# Editing a minibinder against a colicin D immunity domain protein

The surface covered by this 85-residue minibinder was mostly helical, with hydrophobic patches set among charged side chains and a few loops. It belonged to a colicin D immunity protein domain-containing protein from Anaerolineae.

Target sequence, possibly one domain of the protein: MNEIKRLLNDYLNGLIPSKDFVTQFLALAGRFRDEALDLLSKNPELSTKLEKLFAKHVEGTISESEYQEQWQNLIVQTKQGAEISIKPYSLEEEIISHLFVEADAYREDPKDRRKGLNIGDDELRTEVERTLEALNKSS

Starting binder: MSSRRERVDEAYAKVLREFEEKYGEENARLYKPAFEDLKEIVVENPDMDFRGLAAIAIKIDKKLRLTGPGFFVLIQVLRKLLERL

This is the structural model for those sequences.
């Protein structure tokens, strides 16, 4: 089951308030980040290969398409990388990344909202609705 | 009185050191080229808000594609960098 879709639905169905949704969503993203970084730290041969691949991409020696393909192949070659939630770049990951920016900008108290930087409840709800709709279309 | 570049460089050095302490030197070396790009965007865009800078970070992440969660790494670093300015 997709933990992220469940969280979005719980929020939209009124089961959790905006602040709790944001706290949980950002915690999920933080967990995914930490899993990726743990994989890299525990697999030094992988980290070395990714560093070399990264350098080739930065130098322009390989195309973005070649970089992404080789990156994905390296990750899934590890037992740990094949078994955790680290995925190749995908439309779902891009959709979730856009929501992450909005959730990170959410402030519950209007006094804490800065113009052009933060959003409130109505904007958050709109962005969650758009995200869930987009995720459902991509499945 | 410090220039914007000097202030950003000082904050960046601390953020990078903290990242290395938490996630190890392998991750710090792996992500450093992307973090350098992010630093330069912050230096060059003094009037851009967080959401605008984050939109540019998406473009950096697309070039990088180190991991699916790589964007969350970049956004963490961006937020911490801006908080120190």
């Amino acid at each position: 089951m997709n933990e992220i879709k469940r969280l979005l639905n719980d929020y939209l169905n009124g089961l959790i308030p905006s602040k709790d949704f944001v706290t949980q969503f950002l915690a999920l993203a933080g967990r995914f980040r930490d899993e990726a970084l743990d994989l890299l730290s525990k697999n030094p041969e992988l980290s070395t290969k990714l560093e070399k691949l990264f350098a080739k991409h930065v130098e322009g020696t390989i195309s973005e398409s070649e970089y992404q393909e080789q990156w994905q192949n390296l990750i899934v070659q590890t037992k740990q990388g094949a078994e955790i939630s680290i995925k190749p770049y995908s439309l779902e990951e891009e959709i979730i990344s856009h929501l992450f920016v909005e959730a990170d900008a959410y402030r519950e108290d209007p006094k804490d909202r800065r113009k052009g930087l933060n959003i409130g409840d109505d904007e958050l709800r709109t962005e969650v609705e758009r995200t869930l709709e987009a995720l459902n279309k991509s499945s | 009185m410090s220039s914007r570049r000097e202030r950003v460089d000082e904050a960046y050095a601390k953020v990078l050191r903290e990242f290395e302490e938490k996630y190890g030197e392998e991750n710090a070396r792996l992500y450093k080229p992307a973090f350098e790009d992010l630093k330069e965007i912050v230096v060059e865009n003094p009037d851009m808000d967080f959401r605008g800078l984050a939109a540019i970070a998406i473009k950096i992440d697309k070039k990088l594609r180190l991991t699916g969660p790589g964007f969350f790494v970049l956004i963490q670093v961006l937020r911490k960098l801006l908080e120190r300015l």

Binding was never measured, and every structure and outcome here came from computational prediction. Each design was made from, and compared with, the best one so far, called the template. Edits always refer to binder residues.

## Design 1: Y23I, F50L, I58L

Under Y23I, F50L and I58L, interaction with the target was predicted to be strongly disfavoured. Binder Y23 had hydrogen-bonded to target R33 and D34, F50 had rested against target L117, and I58 had grazed target H98. Isoleucine lacks tyrosine's hydroxyl, a possible cost, but the variant had no reliable placement and the edits could not be separated.

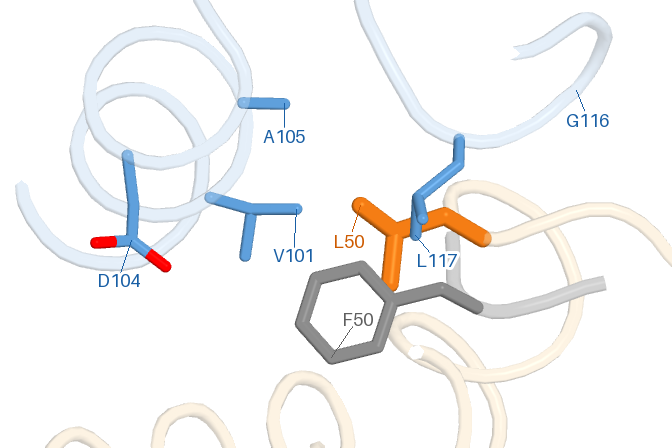
F50L near target V101, A105 and L117, with the old side chain gray, the new one orange and target residues blue. In every panel, a dashed line is a polar contact in that particular model; only those that persist from model to model count as bonds in the text.

## Design 2: A34V, F71L

With A34V and F71L, the binder ranked below the template in predicted binding. Binder A34 had made no consistent contact, whereas F71, in helix 4, had covered target S97 and V101. The new arrangement was uncertain: leucine may have filled that patch less well, or valine may have crowded helix 2.

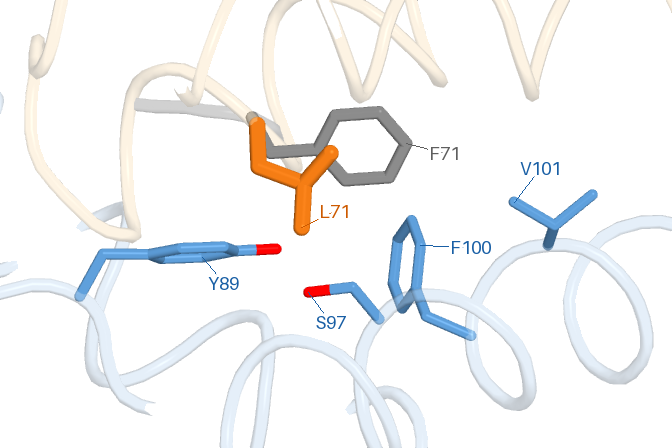
F71L beside target S97, F100 and V101.

## Design 3: L30A

For L30A, binding was expected to be much weaker than the template's. Binder L30, in helix 2, had lain against target L40 and E51, and the alanine variant could not be placed with confidence. This lone edit suggested that the patch needed more nonpolar bulk than a methyl group supplies.

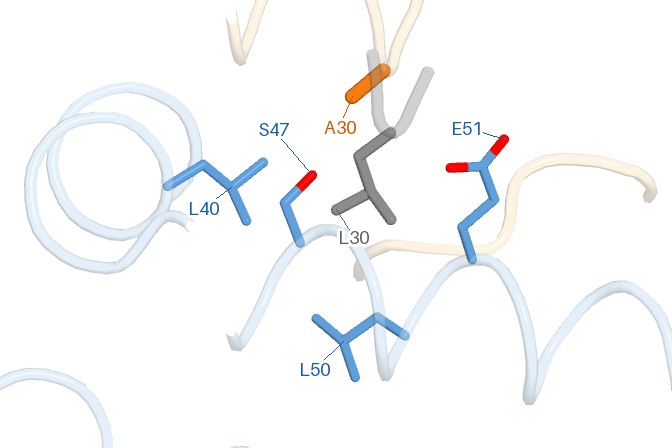
L30A facing target L40, L50 and E51.

## Design 4: D49R

Under D49R, the modelled interaction was heavily disfavoured. Binder D49, in the loop before helix 3, had touched target G116, and no dependable complex emerged with arginine. A long, positive side chain may have been a poor match so near target K115.

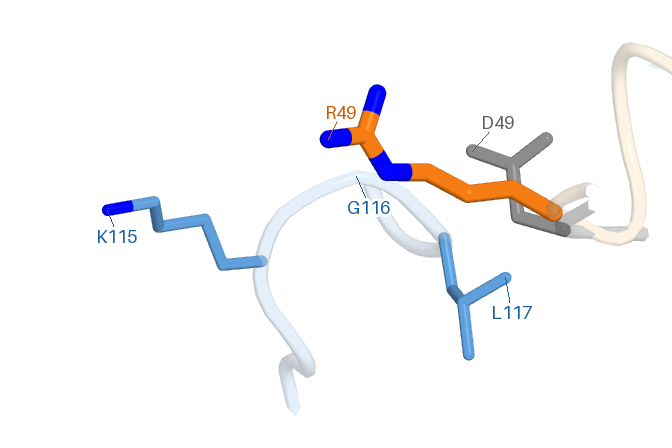
D49R overlaid on the template's pose, near target K115, G116 and L117.

## Design 5: I58Q, L66W, V73W

With I58Q, L66W and V73W, the prediction put the binder below the template. Binder L66 had contacted target F54 and made a backbone hydrogen bond to target W71, while V73 had met target R33 and L37. Binder I58 had made little contact. The bulky tryptophans may not have fitted, although the new geometry was too uncertain to tell.

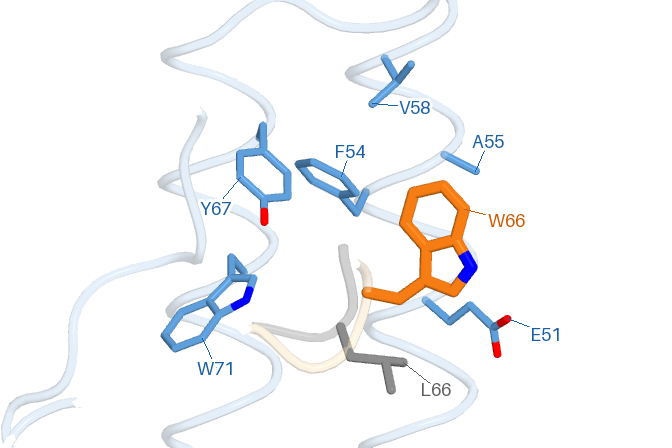
L66W among target F54, Y67 and W71.

## Design 6: F72Q, V73N, Q76E

For F72Q, V73N and Q76E, binding was predicted to be stronger than the template's. In binder helix 4, F72 had leaned on target A29 and F100, V73 had met target R33 and L37, and Q76 had only brushed that arginine.

Now Q72 hydrogen-bonded to the backbone of target A29 while touching target R33 and F100. Binder N73 hydrogen-bonded to target R33, and E76 formed a salt bridge with it. Giving the arginine polar partners plausibly outweighed contacts lost elsewhere with target L37 and D34, though no single edit could be credited. All three entered the template.

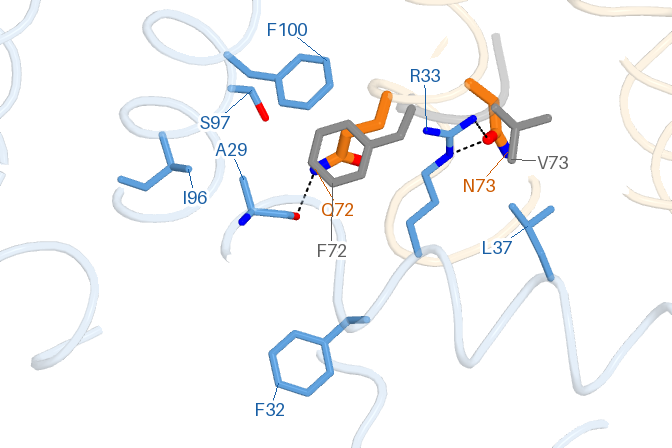
F72Q and V73N around target A29, R33 and F100.

## Design 7: F71Y

Under F71Y, the computed interaction was strongly favoured. The binder's phenylalanine had lain over target S97 and V101. Tyrosine lay over target S97 and F100 and added a hydrogen bond to target E93. Since the only addition was a hydroxyl, the gain plausibly came from reaching a carboxylate while keeping the ring's packing. F71Y was carried forward.

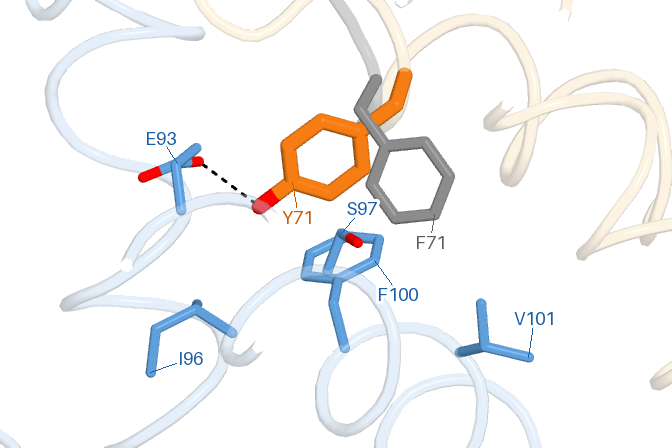
F71Y with target E93, S97 and F100.

## Design 8: Y71R, N73V, I75Y

With Y71R, N73V and I75Y, predicted binding fell far below the template's. The edits removed the binder's ring and hydroxyl at 71, the amide at 73 that had bonded to target R33, and the compact side chain at 75 that had fitted against target F100, V101 and D104. No trustworthy pose remained, and any of these losses could have mattered.

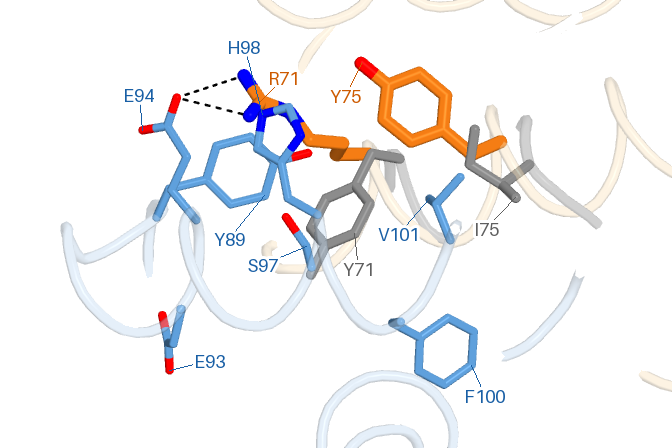
Y71R and I75Y near target E93, S97, F100 and V101.

## Design 9: F50L, Y71L

For F50L and Y71L, much weaker binding was expected. In this template, binder F50 had contacted target V101, A105 and L117, and Y71 had bonded to target E93. The variant's position was unresolved. Both leucine substitutions had also appeared in earlier losing designs, hinting that these sites preferred rings, though neither was tested alone.

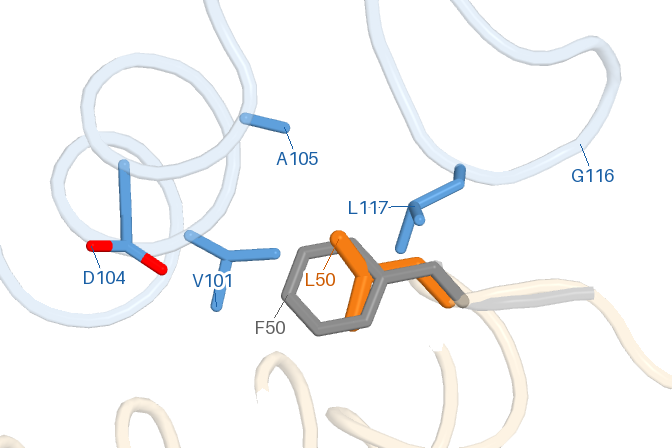
F50L overlaid on the template's pose, beside target V101, A105 and L117.

## Design 10: R51H, I58Y, P69Q

Under R51H, I58Y and P69Q, interaction was predicted to be sharply disfavoured. Binder R51 had paired with target E102, I58 had touched target S97, and P69 had nestled against target F32 and R33. No clear binding mode survived. Histidine, shorter and mostly neutral, probably could not maintain the salt bridge, and losing proline may have loosened the loop.

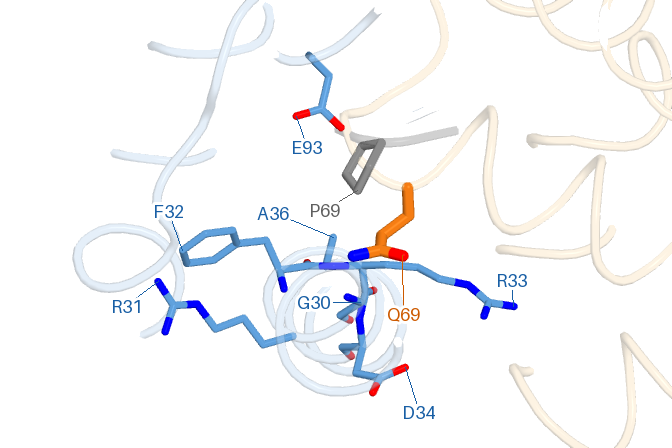
P69Q overlaid on the template's pose, near target F32, R33 and A36.

## Design 11: R29E, E76A

With R29E and E76A, the binder ranked far below the template in modelled binding. Both salt bridges disappeared, binder R29 to target E51 and binder E76 to target R33. The new E29 found no stable partner, and A76 only skimmed target D104. The binder shifted, and its new contacts did not compensate. Repulsion from target E51 may have compounded the losses.

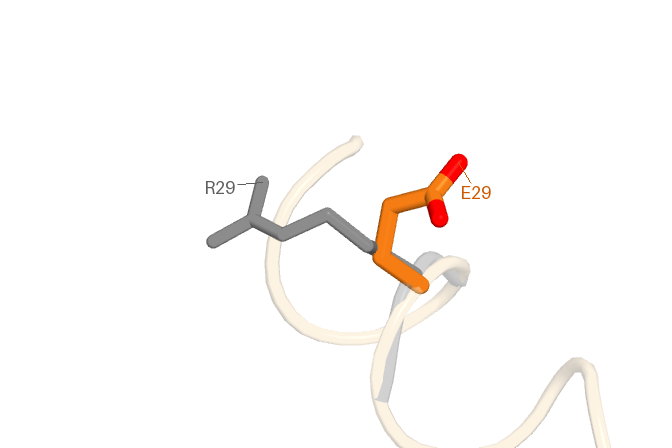
R29E with the old binder overlaid on the new pose and no target residue close enough to draw.

## Design 12: F19M, L30Y, I75T

For F19M, L30Y and I75T, binding was computed to be far weaker. Binder F19 had scarcely reached target L37, but L30 had contacted target L50 and E51, and I75 had covered target F100 and V101. Tyrosine may have been too large and threonine too small and polar, though there was no reliable structure to check.

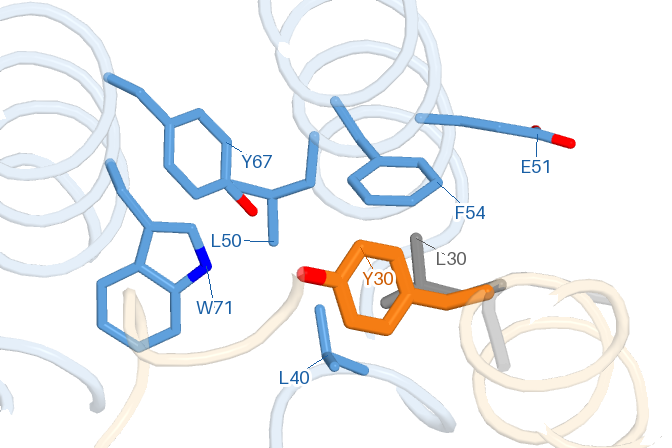
L30Y overlaid on the template's pose, among target L50, E51 and F54.

## Design 13: L30N, R51A, L64I

Under L30N, R51A and L64I, the predicted interaction was greatly disfavoured. The edits put an amide where binder L30 had met target L50, removed the charge paired with target E102, and reshaped the side chain beside target F54. The first two were the harsher changes chemically, but the complex was too ill-defined to assign blame.

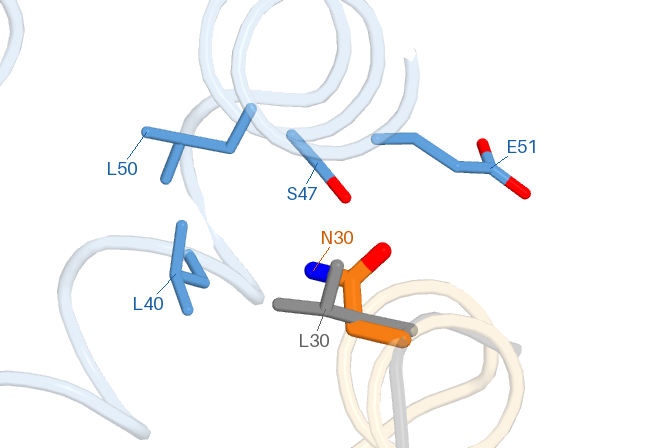
L30N overlaid on the template's pose, facing target L40, L50 and E51.

## Design 14: E26R, L64V, E76A

With E26R, L64V and E76A, the binder was predicted to rank far beneath the template. Binder E26 had lain along target P44 and S47, and L64 against target F54. The new contacts could not be established, but alanine cannot form a salt bridge with target R33, a possible cause shared with design 11.

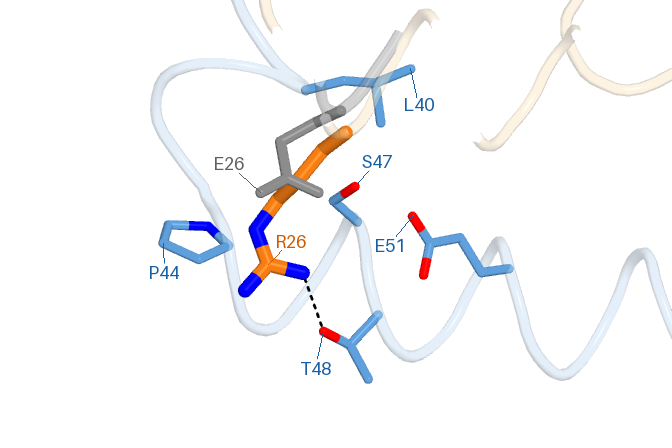
E26R near target P44, S47 and E51.

## Design 15: Y23G, E26D, F50W

For Y23G, E26D and F50W, expected binding was far weaker than the template's. Glycine removed the binder side chain that had engaged target R33 and L37, and may have destabilised helix 1. Aspartate shortened the reach toward target P44, while tryptophan added bulk near target L117. With the pose in doubt, their shares stayed unknown.

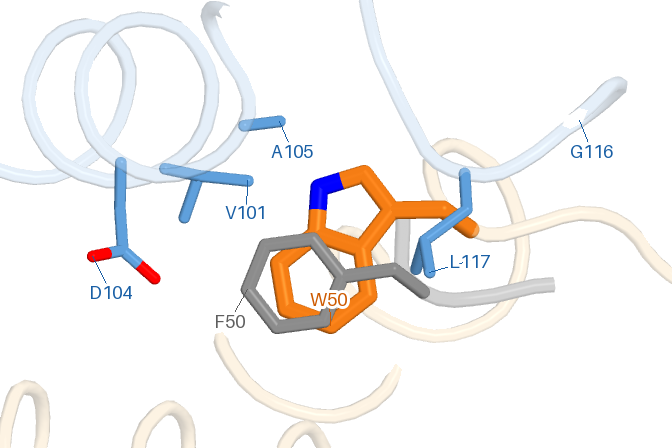
F50W beside target V101, A105 and L117.

## Design 16: F50Y, K63E

Under F50Y and K63E, interaction was predicted to be favoured. Binder Y50 kept phenylalanine's contacts with target V101, A105 and L117 and the backbone hydrogen bond with target G116. It also gained a hydrogen bond to the backbone of target V101. Binder position 63 merely grazed target H57 before and after. The hydroxyl was thus the likelier explanation, although it was not isolated. Both edits joined the template.

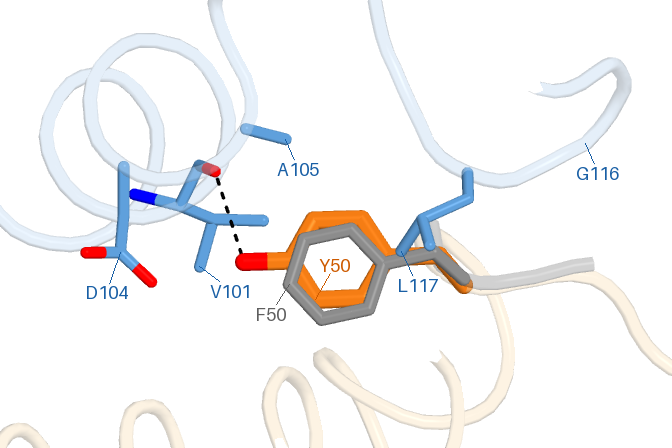
F50Y with target V101, A105, G116 and L117.

## Design 17: E26M, L64M, G68K

With E26M, L64M and G68K, the binder ranked alongside the template in predicted binding. Binder M26 kept contact with target S47 and traded target P44 for E51, and M64 still met target F54. Binder K68 brushed target F32, R33 and nearby residues, where glycine had made no lasting contact. Flexible methionines apparently served as adequate substitutes, but the edits were not kept.

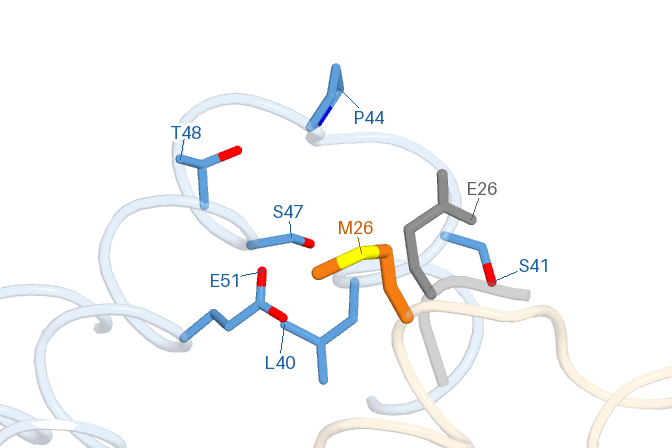
E26M near target P44, S47 and E51.

## The resulting binder

Design 16 was the best overall, with predicted binding far better than the starting binder's. It carried F50Y, K63E, F71Y, F72Q, V73N and Q76E.

Final sequence: MSSRRERVDEAYAKVLREFEEKYGEENARLYKPAFEDLKEIVVENPDMDYRGLAAIAIKIDKELRLTGPGYQNLIEVLRKLLERL

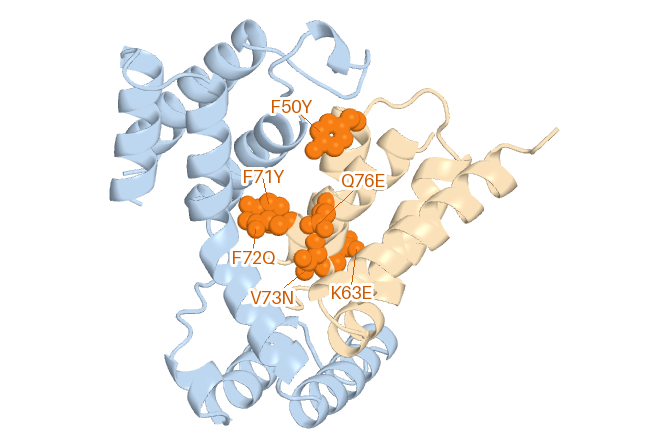
The final complex, with the target pale blue, the binder pale orange and the side chains that differ from the start as orange spheres.

## What this target wanted from a binder

The predictions favoured tyrosine at binder positions 50 and 71, where a ring could cover the target helix running from E93 to A105 and offer it a hydroxyl. The evidence was cleanest at 71, although its hydrogen bond to target E93 was not seen in the final complex. Around target R33, they favoured the polar binder set of Q72, N73 and E76.

The preferred designs also kept medium-sized hydrophobic side chains at binder positions 30, 64, 66 and 75, Y23 beside target R33, and arginines at 29 and 51 opposite target E51 and E102. Most of these preferences rested on combined edits and were correspondingly tentative.

The clearest changes to avoid, each tested alone, were alanine at binder position 30 and arginine at 49. Designs that removed salt bridges, replaced the rings at 50 or 71 with leucine, or introduced tryptophan at the interface were also predicted to bind less well.